The target is a bacterial EndoU nuclease domain-containing protein from Fusobacterium.

Target sequence: MTMPIEMQEHVFGEVKHLRNGTIKTTEEYAVSNQVKIRNITNIQYNNVFQAKVEIYDPVTNQYILKSNNNGLSTFFPVYWTRERILIEAESAFGNRVSHSNPNMLNKGFYEGKTKSGVKVDIGRKTLYPQERQ

Starting antibody, heavy-chain and light-chain variable domains: VH: DVQLQESGPSLVKPSQTLSLTCSVTGDSSKINELSWIRKFPGNRLEYMGYVNQDGYTNYNPSLKSRISITRDTSKNQYYLDLNSVTTEDTATYYCANFFYDYWGQGTLVTVSA VL: DIVLTQSPATLSVTPGNSVSLSCRASQSVLDNVHWYQQKSHESPRLLIKYASQRLSGIPSRFSGSGSGTDFTLSINSVETEDFGMYFCQQDLIEPNTFGGGTKLEIK

Binding was never measured: the structures and effects described here all come from a structure prediction model. Residues are numbered sequentially along each chain.

The first step combined heavy-chain E33R + F99I with light-chain N96S. The predicted effect was strongly negative, and the starting design remained the incumbent. In that design, E33 in CDR-H1 formed salt bridges with target R38 and K52, F99 in CDR-H3 only grazed target E54, and N96 in CDR-L3 hydrogen-bonded to target N39. The variant could not be placed reliably, so its new contacts are unknown. Putting arginine opposite two positive residues probably caused repulsion, though the three changes were not separated.

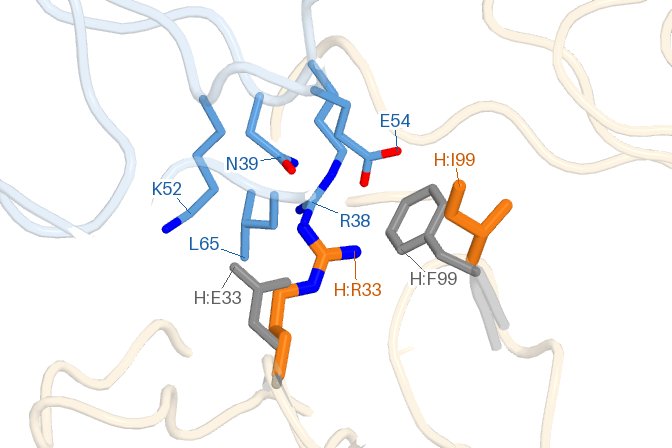
Heavy-chain E33R and F99I, with old side chains in gray, new ones in orange, and target R38, N39, K52, E54 and L65 in blue, the variant laid onto the earlier pose. Only one of the repeated predictions is pictured each time, with dashes for its possible hydrogen bonds; the text counts only contacts that most of the models share.

Next came three light-chain changes, N32R + Y50R + D91E. By the score the result was far inferior to the incumbent, which stood. N32 in CDR-L1 had hydrogen-bonded to the backbone of target I37. Y50 in CDR-L2 had packed on target K36 and Y63 and hydrogen-bonded to E54. D91 in CDR-L3 had packed on target R38 and paired backbone to backbone with N39. No dependable position emerged for the replacements. Two new arginines near K36 likely added unfavorable positive charge; D91E kept its charge, and its share is unknown.

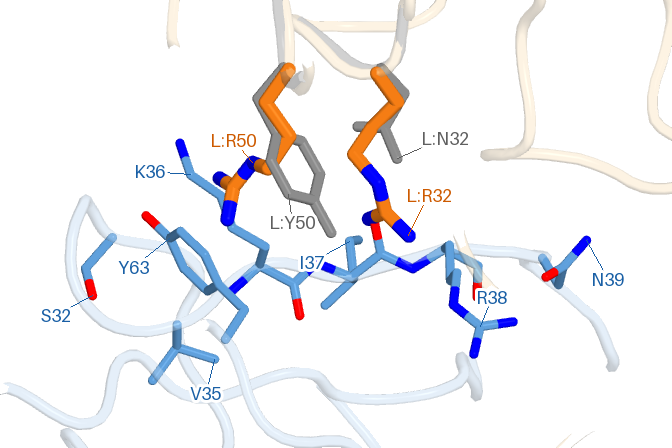
Light-chain N32R and Y50R near target S32, V35, K36, I37, R38, N39 and Y63, the variant laid onto the earlier pose.

The following step paired heavy-chain E33D with light-chain D31S. It was inferior by the score, a plain loss rather than a drastic one, and neither change was kept. E33 held its salt bridges with target R38 and K52, while D31 in CDR-L1 held one with K36. The model gave no trustworthy view of either new contact. Aspartate is still acidic, but serine carries no charge to offer K36, so D31S may have been the costlier change.

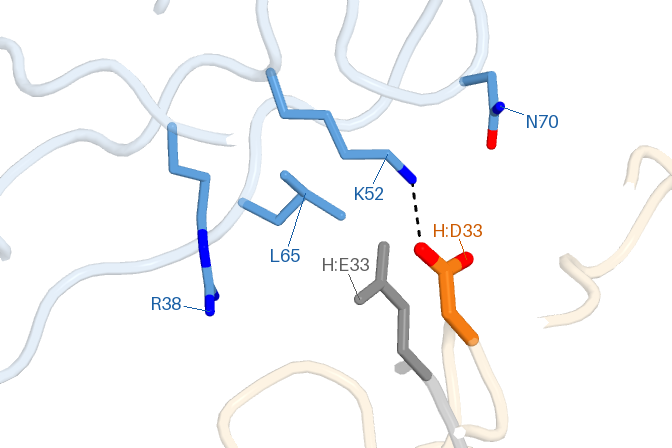
Heavy-chain E33D near target R38, K52, L65 and N70.

Heavy-chain Q53H + light-chain L92D were then tried together. The predicted effect was strongly negative, leaving the incumbent in place. Q53 in CDR-H2 had no steady contact with the target. L92 in CDR-L3 packed on target I37 and I40, and its backbone paired with N39 and I40. The variant's arrangement was too uncertain to read, but a charged aspartate is a poor match for two greasy isoleucines, which is the likelier reason for the loss.

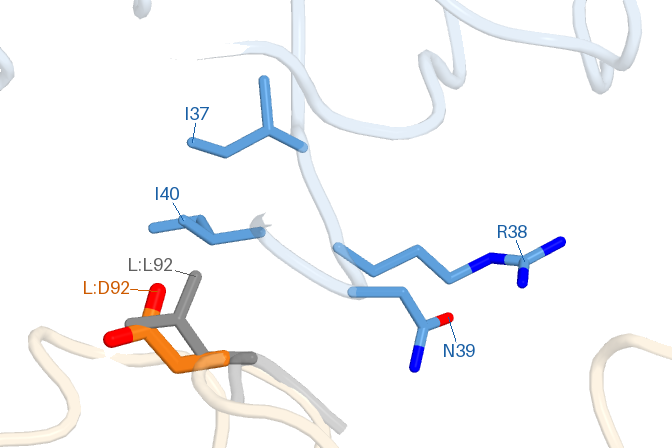
Light-chain L92D near target I37, R38, N39 and I40, the variant laid onto the earlier pose.

Heavy-chain F99W joined light-chain L30D + N96E in the next step. Once more the outcome was far inferior by the score, and the incumbent did not change. F99 had only brushed target E54, L30 in CDR-L1 had packed on V78, and N96 had hydrogen-bonded to N39. How the new side chains sat could not be determined. L30D swapped a greasy side chain for a charged one beside V78, a possible cost, but the contacts do not show which change did the harm.

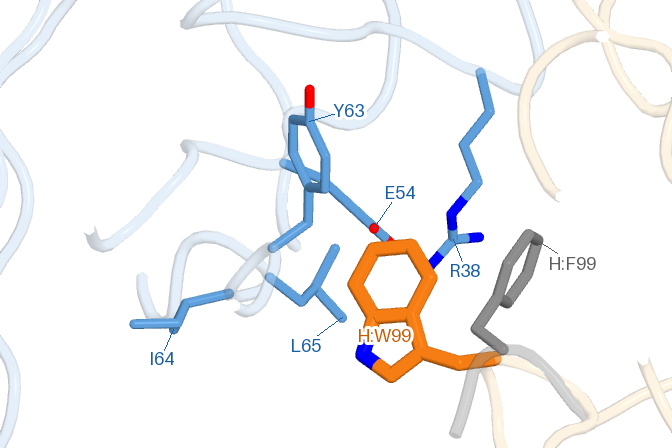
Heavy-chain F99W near target R38, E54, Y63, I64 and L65, the variant laid onto the earlier pose.

One step put heavy-chain N52Q alongside light-chain N32W + Y50W. It had a strongly negative predicted effect and was dropped. N52 in CDR-H2 had hydrogen-bonded to target N70; light-chain N32 had reached the backbone of I37, and light-chain Y50 had bridged K36, Y63 and E54. The replacements' contacts were left unresolved. Tryptophan lacks the amide of N32 and is much bulkier, which may have cost the bond to I37, but the trio cannot be untangled.

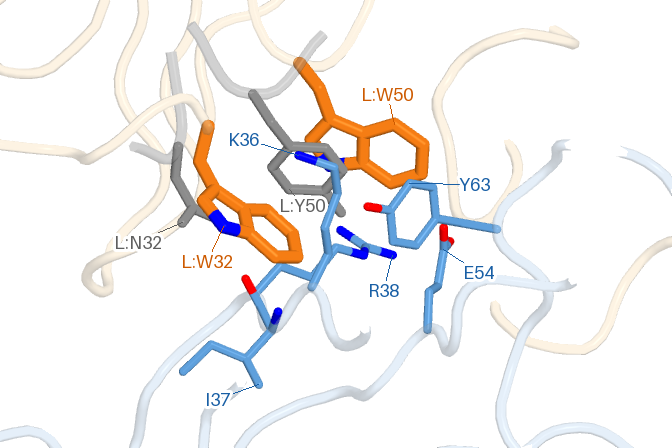
Light-chain N32W and Y50W near target K36, I37, R38, E54 and Y63.

Heavy-chain Q53Y + light-chain E94L followed. The predicted effect was neutral, so the incumbent was retained. Y53 gained a hydrogen bond to the backbone of target S67, where Q53 had made no steady contact. In CDR-L3, L94 still packed on target N39 as E94 had, and the backbone of D91 gained a hydrogen bond to N39. The added contacts brought no overall benefit, for reasons the contacts do not reveal. Still, the pair shows that losing the charge at light-chain 94 could be tolerated in this setting.

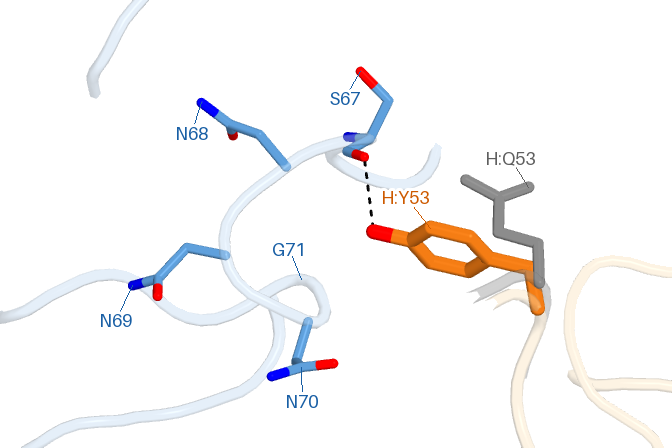
Heavy-chain Q53Y near target S67, N68, N69, N70 and G71.

Two neighbors in CDR-L3 changed next, light-chain L92M + E94H. The pair proved far inferior to the incumbent by the score. L92 had packed on target I37 and I40, with backbone pairing to N39 and I40; E94 had packed on N39. Neither new side chain could be located with confidence. Methionine is also greasy, so lost hydrophobicity is not an obvious explanation, and the contacts do not account for the size of the drop.

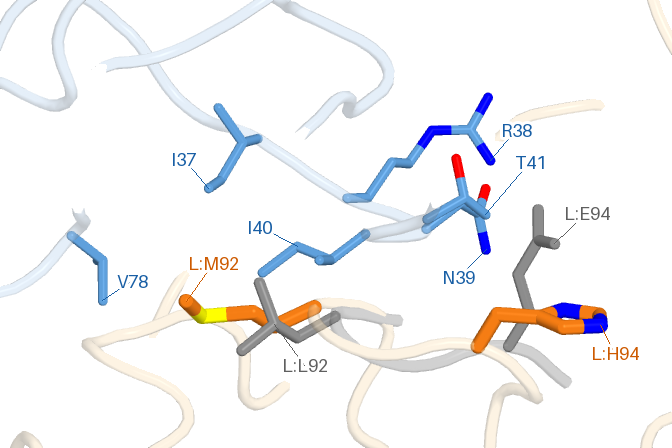
Light-chain L92M and E94H near target I37, R38, N39, I40, T41 and V78, the variant laid onto the earlier pose.

Heavy-chain F98Y + light-chain I93Y were tested together. The predicted effect was positive, a plain gain, and both changes entered the incumbent. F98 in CDR-H3 had no steady target contact; Y98 packed on target R38, E54 and L65 and hydrogen-bonded with R38 and E54. In CDR-L3, Y93 kept I93's packing on I40. Light-chain D91 gained a salt bridge with R38 and a backbone hydrogen bond to N39, while L30 lost its packing on V78. Tyrosine's ring and hydroxyl suit this mixed polar and greasy patch, a likely source of the gain, though I93Y may have contributed.

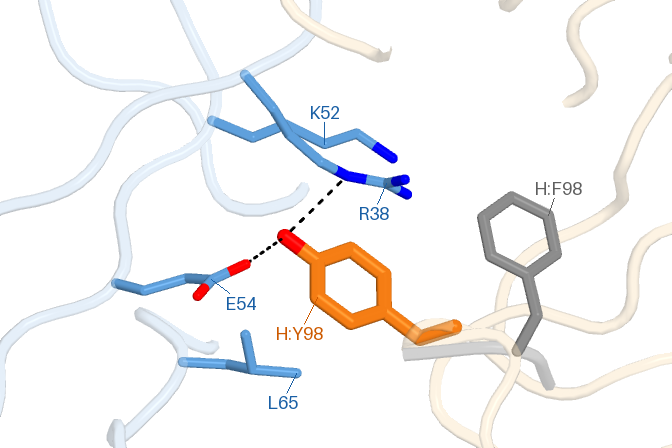
Heavy-chain F98Y near target R38, K52, E54 and L65, the old binder laid onto the new pose.

On this new background, heavy-chain N52L + D54A were combined with light-chain Y50P. By the score, the trio was far inferior, and the incumbent held. N52 had hydrogen-bonded to target N70, D54 in CDR-H2 had scarcely met S67, and light-chain Y50 had contacted K36, Y63 and E54. The variant's pose was not reliable enough to interpret. Proline has neither the ring nor the hydroxyl of tyrosine, so Y50P plausibly gave up both kinds of contact, but it was not tested alone.

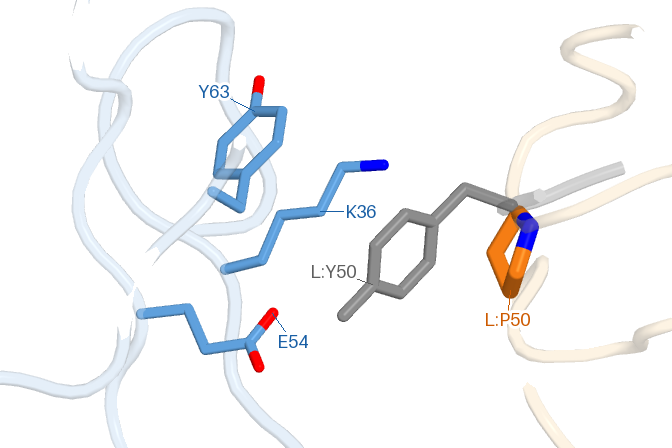
Light-chain Y50P near target K36, E54 and Y63.

Heavy-chain Y50H came with light-chain L30N. The predicted effect was negative, and neither was adopted. Heavy-chain Y50 in CDR-H2 had hydrogen-bonded to target K52; H50 hardly reached it. L30 had been just within reach of V78, and N30 made no steady contact. Elsewhere, light-chain Q53 in CDR-L2 lost its hydrogen bond and packing with Y63, and the backbone of D91 lost its bond to N39. The smaller histidine ring, without tyrosine's hydroxyl, may explain the weakened K52 contact.

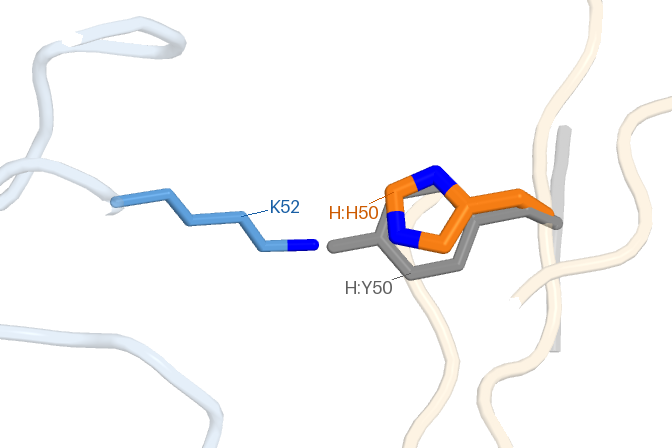
Heavy-chain Y50H near target K52.

Two heavy-chain changes, E33D + Y56G, made up the next step. The score placed it level with the incumbent, which was kept. D33 preserved the salt bridge with target K52, consistent with its retained negative charge. Y56 in CDR-H2 had packed on N70, and G56 made no steady contact. Nearby, D54 gained a hydrogen bond to N70, while Y50 and N52 exchanged hydrogen bonds for packing on K52 and N70. The backbone bond from light-chain D91 to N39 was lost. That E33D was tolerated here makes D31S a stronger suspect in its earlier failure, though the background had changed.

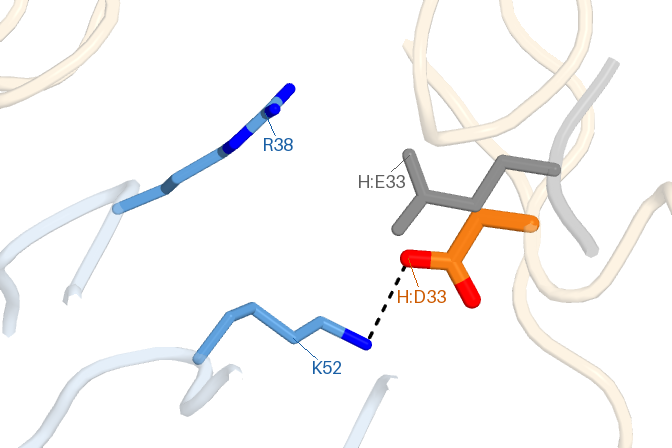
Heavy-chain E33D near target R38 and K52.

Heavy-chain D54W + Y56N and light-chain N32D were then introduced. Their predicted effect was strongly negative, so the incumbent was unchanged. W54 packed on target N70, but N56 only skimmed it, and N52 lost its hydrogen bond there. D32 made only marginal contact with I37 and R38, losing N32's bond to the I37 backbone. Aspartate lacks asparagine's amide, a plausible reason for that loss; the separate costs remain unknown.

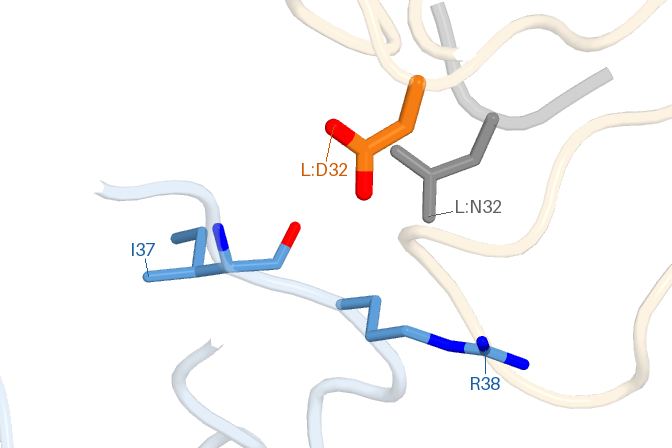
Light-chain N32D near target I37 and R38.

Heavy-chain N52L + Y98G followed. This pair was far inferior by the score and was rejected. L52 still packed on target N70 but lost the hydrogen bond. G98 made no steady contact, giving up everything Y98 had formed with R38, E54 and L65. Heavy-chain Y50 packed on K52, but light-chain D91 lost both its salt bridge with R38 and its backbone bond to N39. Glycine has no side chain to fill Y98's place, a likely part of the damage.

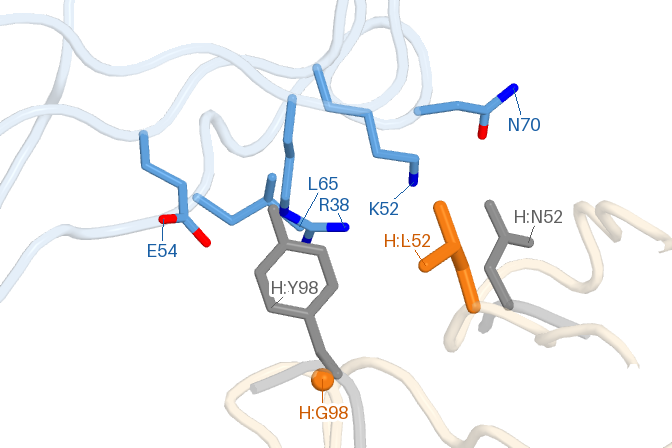
Heavy-chain Y98G and N52L near target R38, K52, E54, L65 and N70.

The next step joined heavy-chain Y98W to light-chain Y50R + N96G. A strongly negative predicted effect resulted, and the incumbent survived intact. At stake were Y98's contacts with target R38, E54 and L65, light-chain Y50's with K36, Y63 and E54, and N96's hydrogen bond to N39. The new contacts could not be established. Y50R again brought positive charge toward K36, a probable liability, while Y98W and N96G could also have contributed.

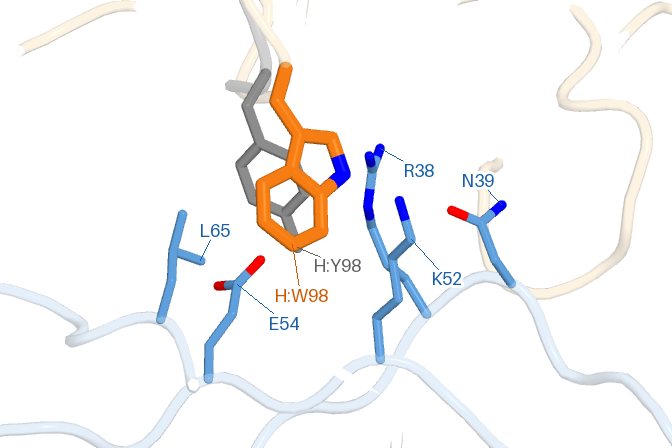
Heavy-chain Y98W near target R38, N39, K52, E54 and L65, the variant laid onto the earlier pose.

Heavy-chain Y98S was combined with light-chain K49F + Y93W. The score showed no meaningful difference, and the incumbent was retained. S98 barely met target R38, and light-chain D91 lost its salt bridge with R38 and backbone bond to N39. Against this, framework F49 packed on Y63, which K49 had scarcely touched; W93 maintained packing on I40, and heavy-chain F99 packed on Q62. New aromatic packing may have offset the lost polar contacts, but the combination does not prove it.

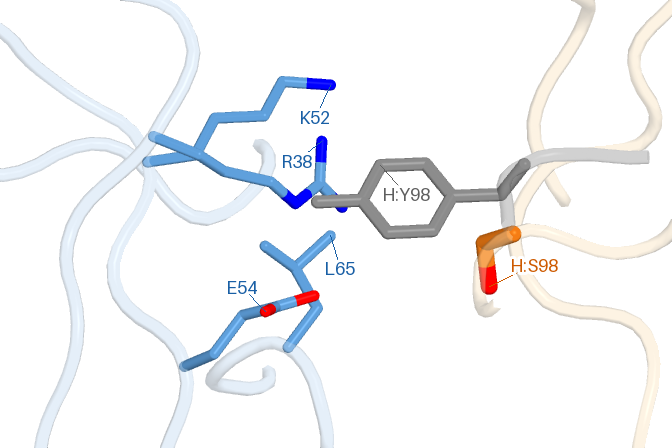
Heavy-chain Y98S near target R38, K52, E54 and L65.

Heavy-chain D54N + F99Y were joined by light-chain N96E. The predicted effect was positive, again a plain gain, and all three changes were carried into the incumbent. N54 hydrogen-bonded to target N70, where D54 had barely touched S67. Y99 exchanged F99's packing on E54 for packing on I64 and a hydrogen bond to the backbone of L65. E96 kept the bond to N39 and added a salt bridge with R38, as its negative charge would allow. Light-chain E94 gained a hydrogen bond to T41, although Q53 lost its contacts with Y63. The gain belongs to the set, not to any one change.

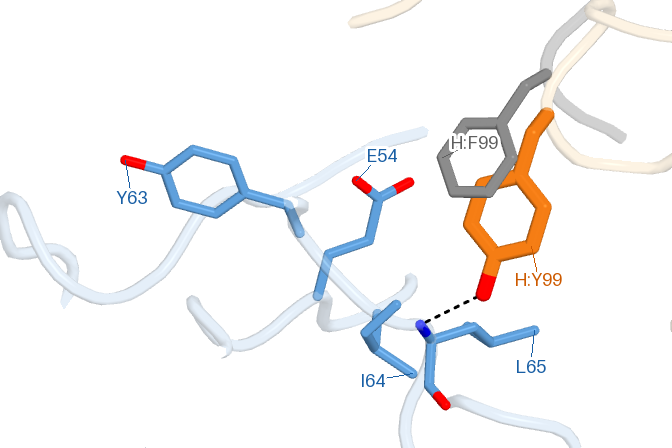
Heavy-chain F99Y near target E54, Y63, I64 and L65.

This last incumbent was the best design overall, predicted to be far superior to the start, with moderate confidence in its interface. It carried heavy-chain D54N + F98Y + F99Y and light-chain I93Y + N96E.

Final antibody, heavy-chain and light-chain variable domains: VH: DVQLQESGPSLVKPSQTLSLTCSVTGDSSKINELSWIRKFPGNRLEYMGYVNQNGYTNYNPSLKSRISITRDTSKNQYYLDLNSVTTEDTATYYCANYYYDYWGQGTLVTVSA VL: DIVLTQSPATLSVTPGNSVSLSCRASQSVLDNVHWYQQKSHESPRLLIKYASQRLSGIPSRFSGSGSGTDFTLSINSVETEDFGMYFCQQDLYEPETFGGGTKLEIK

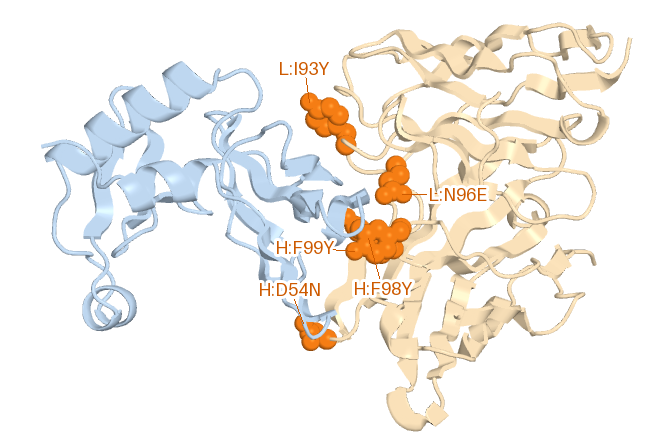
The whole final complex, with the target in pale blue, the binder in pale orange, and the side chains that differ from the start as orange spheres.

The predictions favor a binder that meets this target's positive residues with negative charge. Heavy-chain 33 should be acidic: glutamate serves, and aspartate kept the K52 salt bridge. Light-chain D31 faces K36, and D91 and E96 face R38. Arginine at heavy-chain 33 or light-chain 50 is best avoided, since it appeared only in strongly unfavorable combinations. The benefit of E96 depends on context, because N96E also appeared in a failed set.

Polar and aromatic side chains carry much of the rest. Asparagine is favored at light-chain 32, for the I37 backbone, and at heavy-chain 52, for N70; every combination replacing either one fared far worse. Tyrosine is favored at light-chain 50, where it spans K36, Y63 and E54, and at heavy-chain 50, near K52. Heavy-chain Y98 and Y99 add ring packing and hydrogen bonds around E54, I64 and L65, yet the neutral result with S98 shows that Y98's loss can be offset.

Leucine is the safest choice at light-chain 92, against I37 and I40, since the sets with aspartate or methionine there both failed. An aromatic residue at light-chain 93 can pack on I40. Heavy-chain 56 and light-chain 94 look more forgiving, as glycine and leucine, respectively, appeared there in neutral pairs. Because every step combined changes, these are preferences to test singly, not proven rules.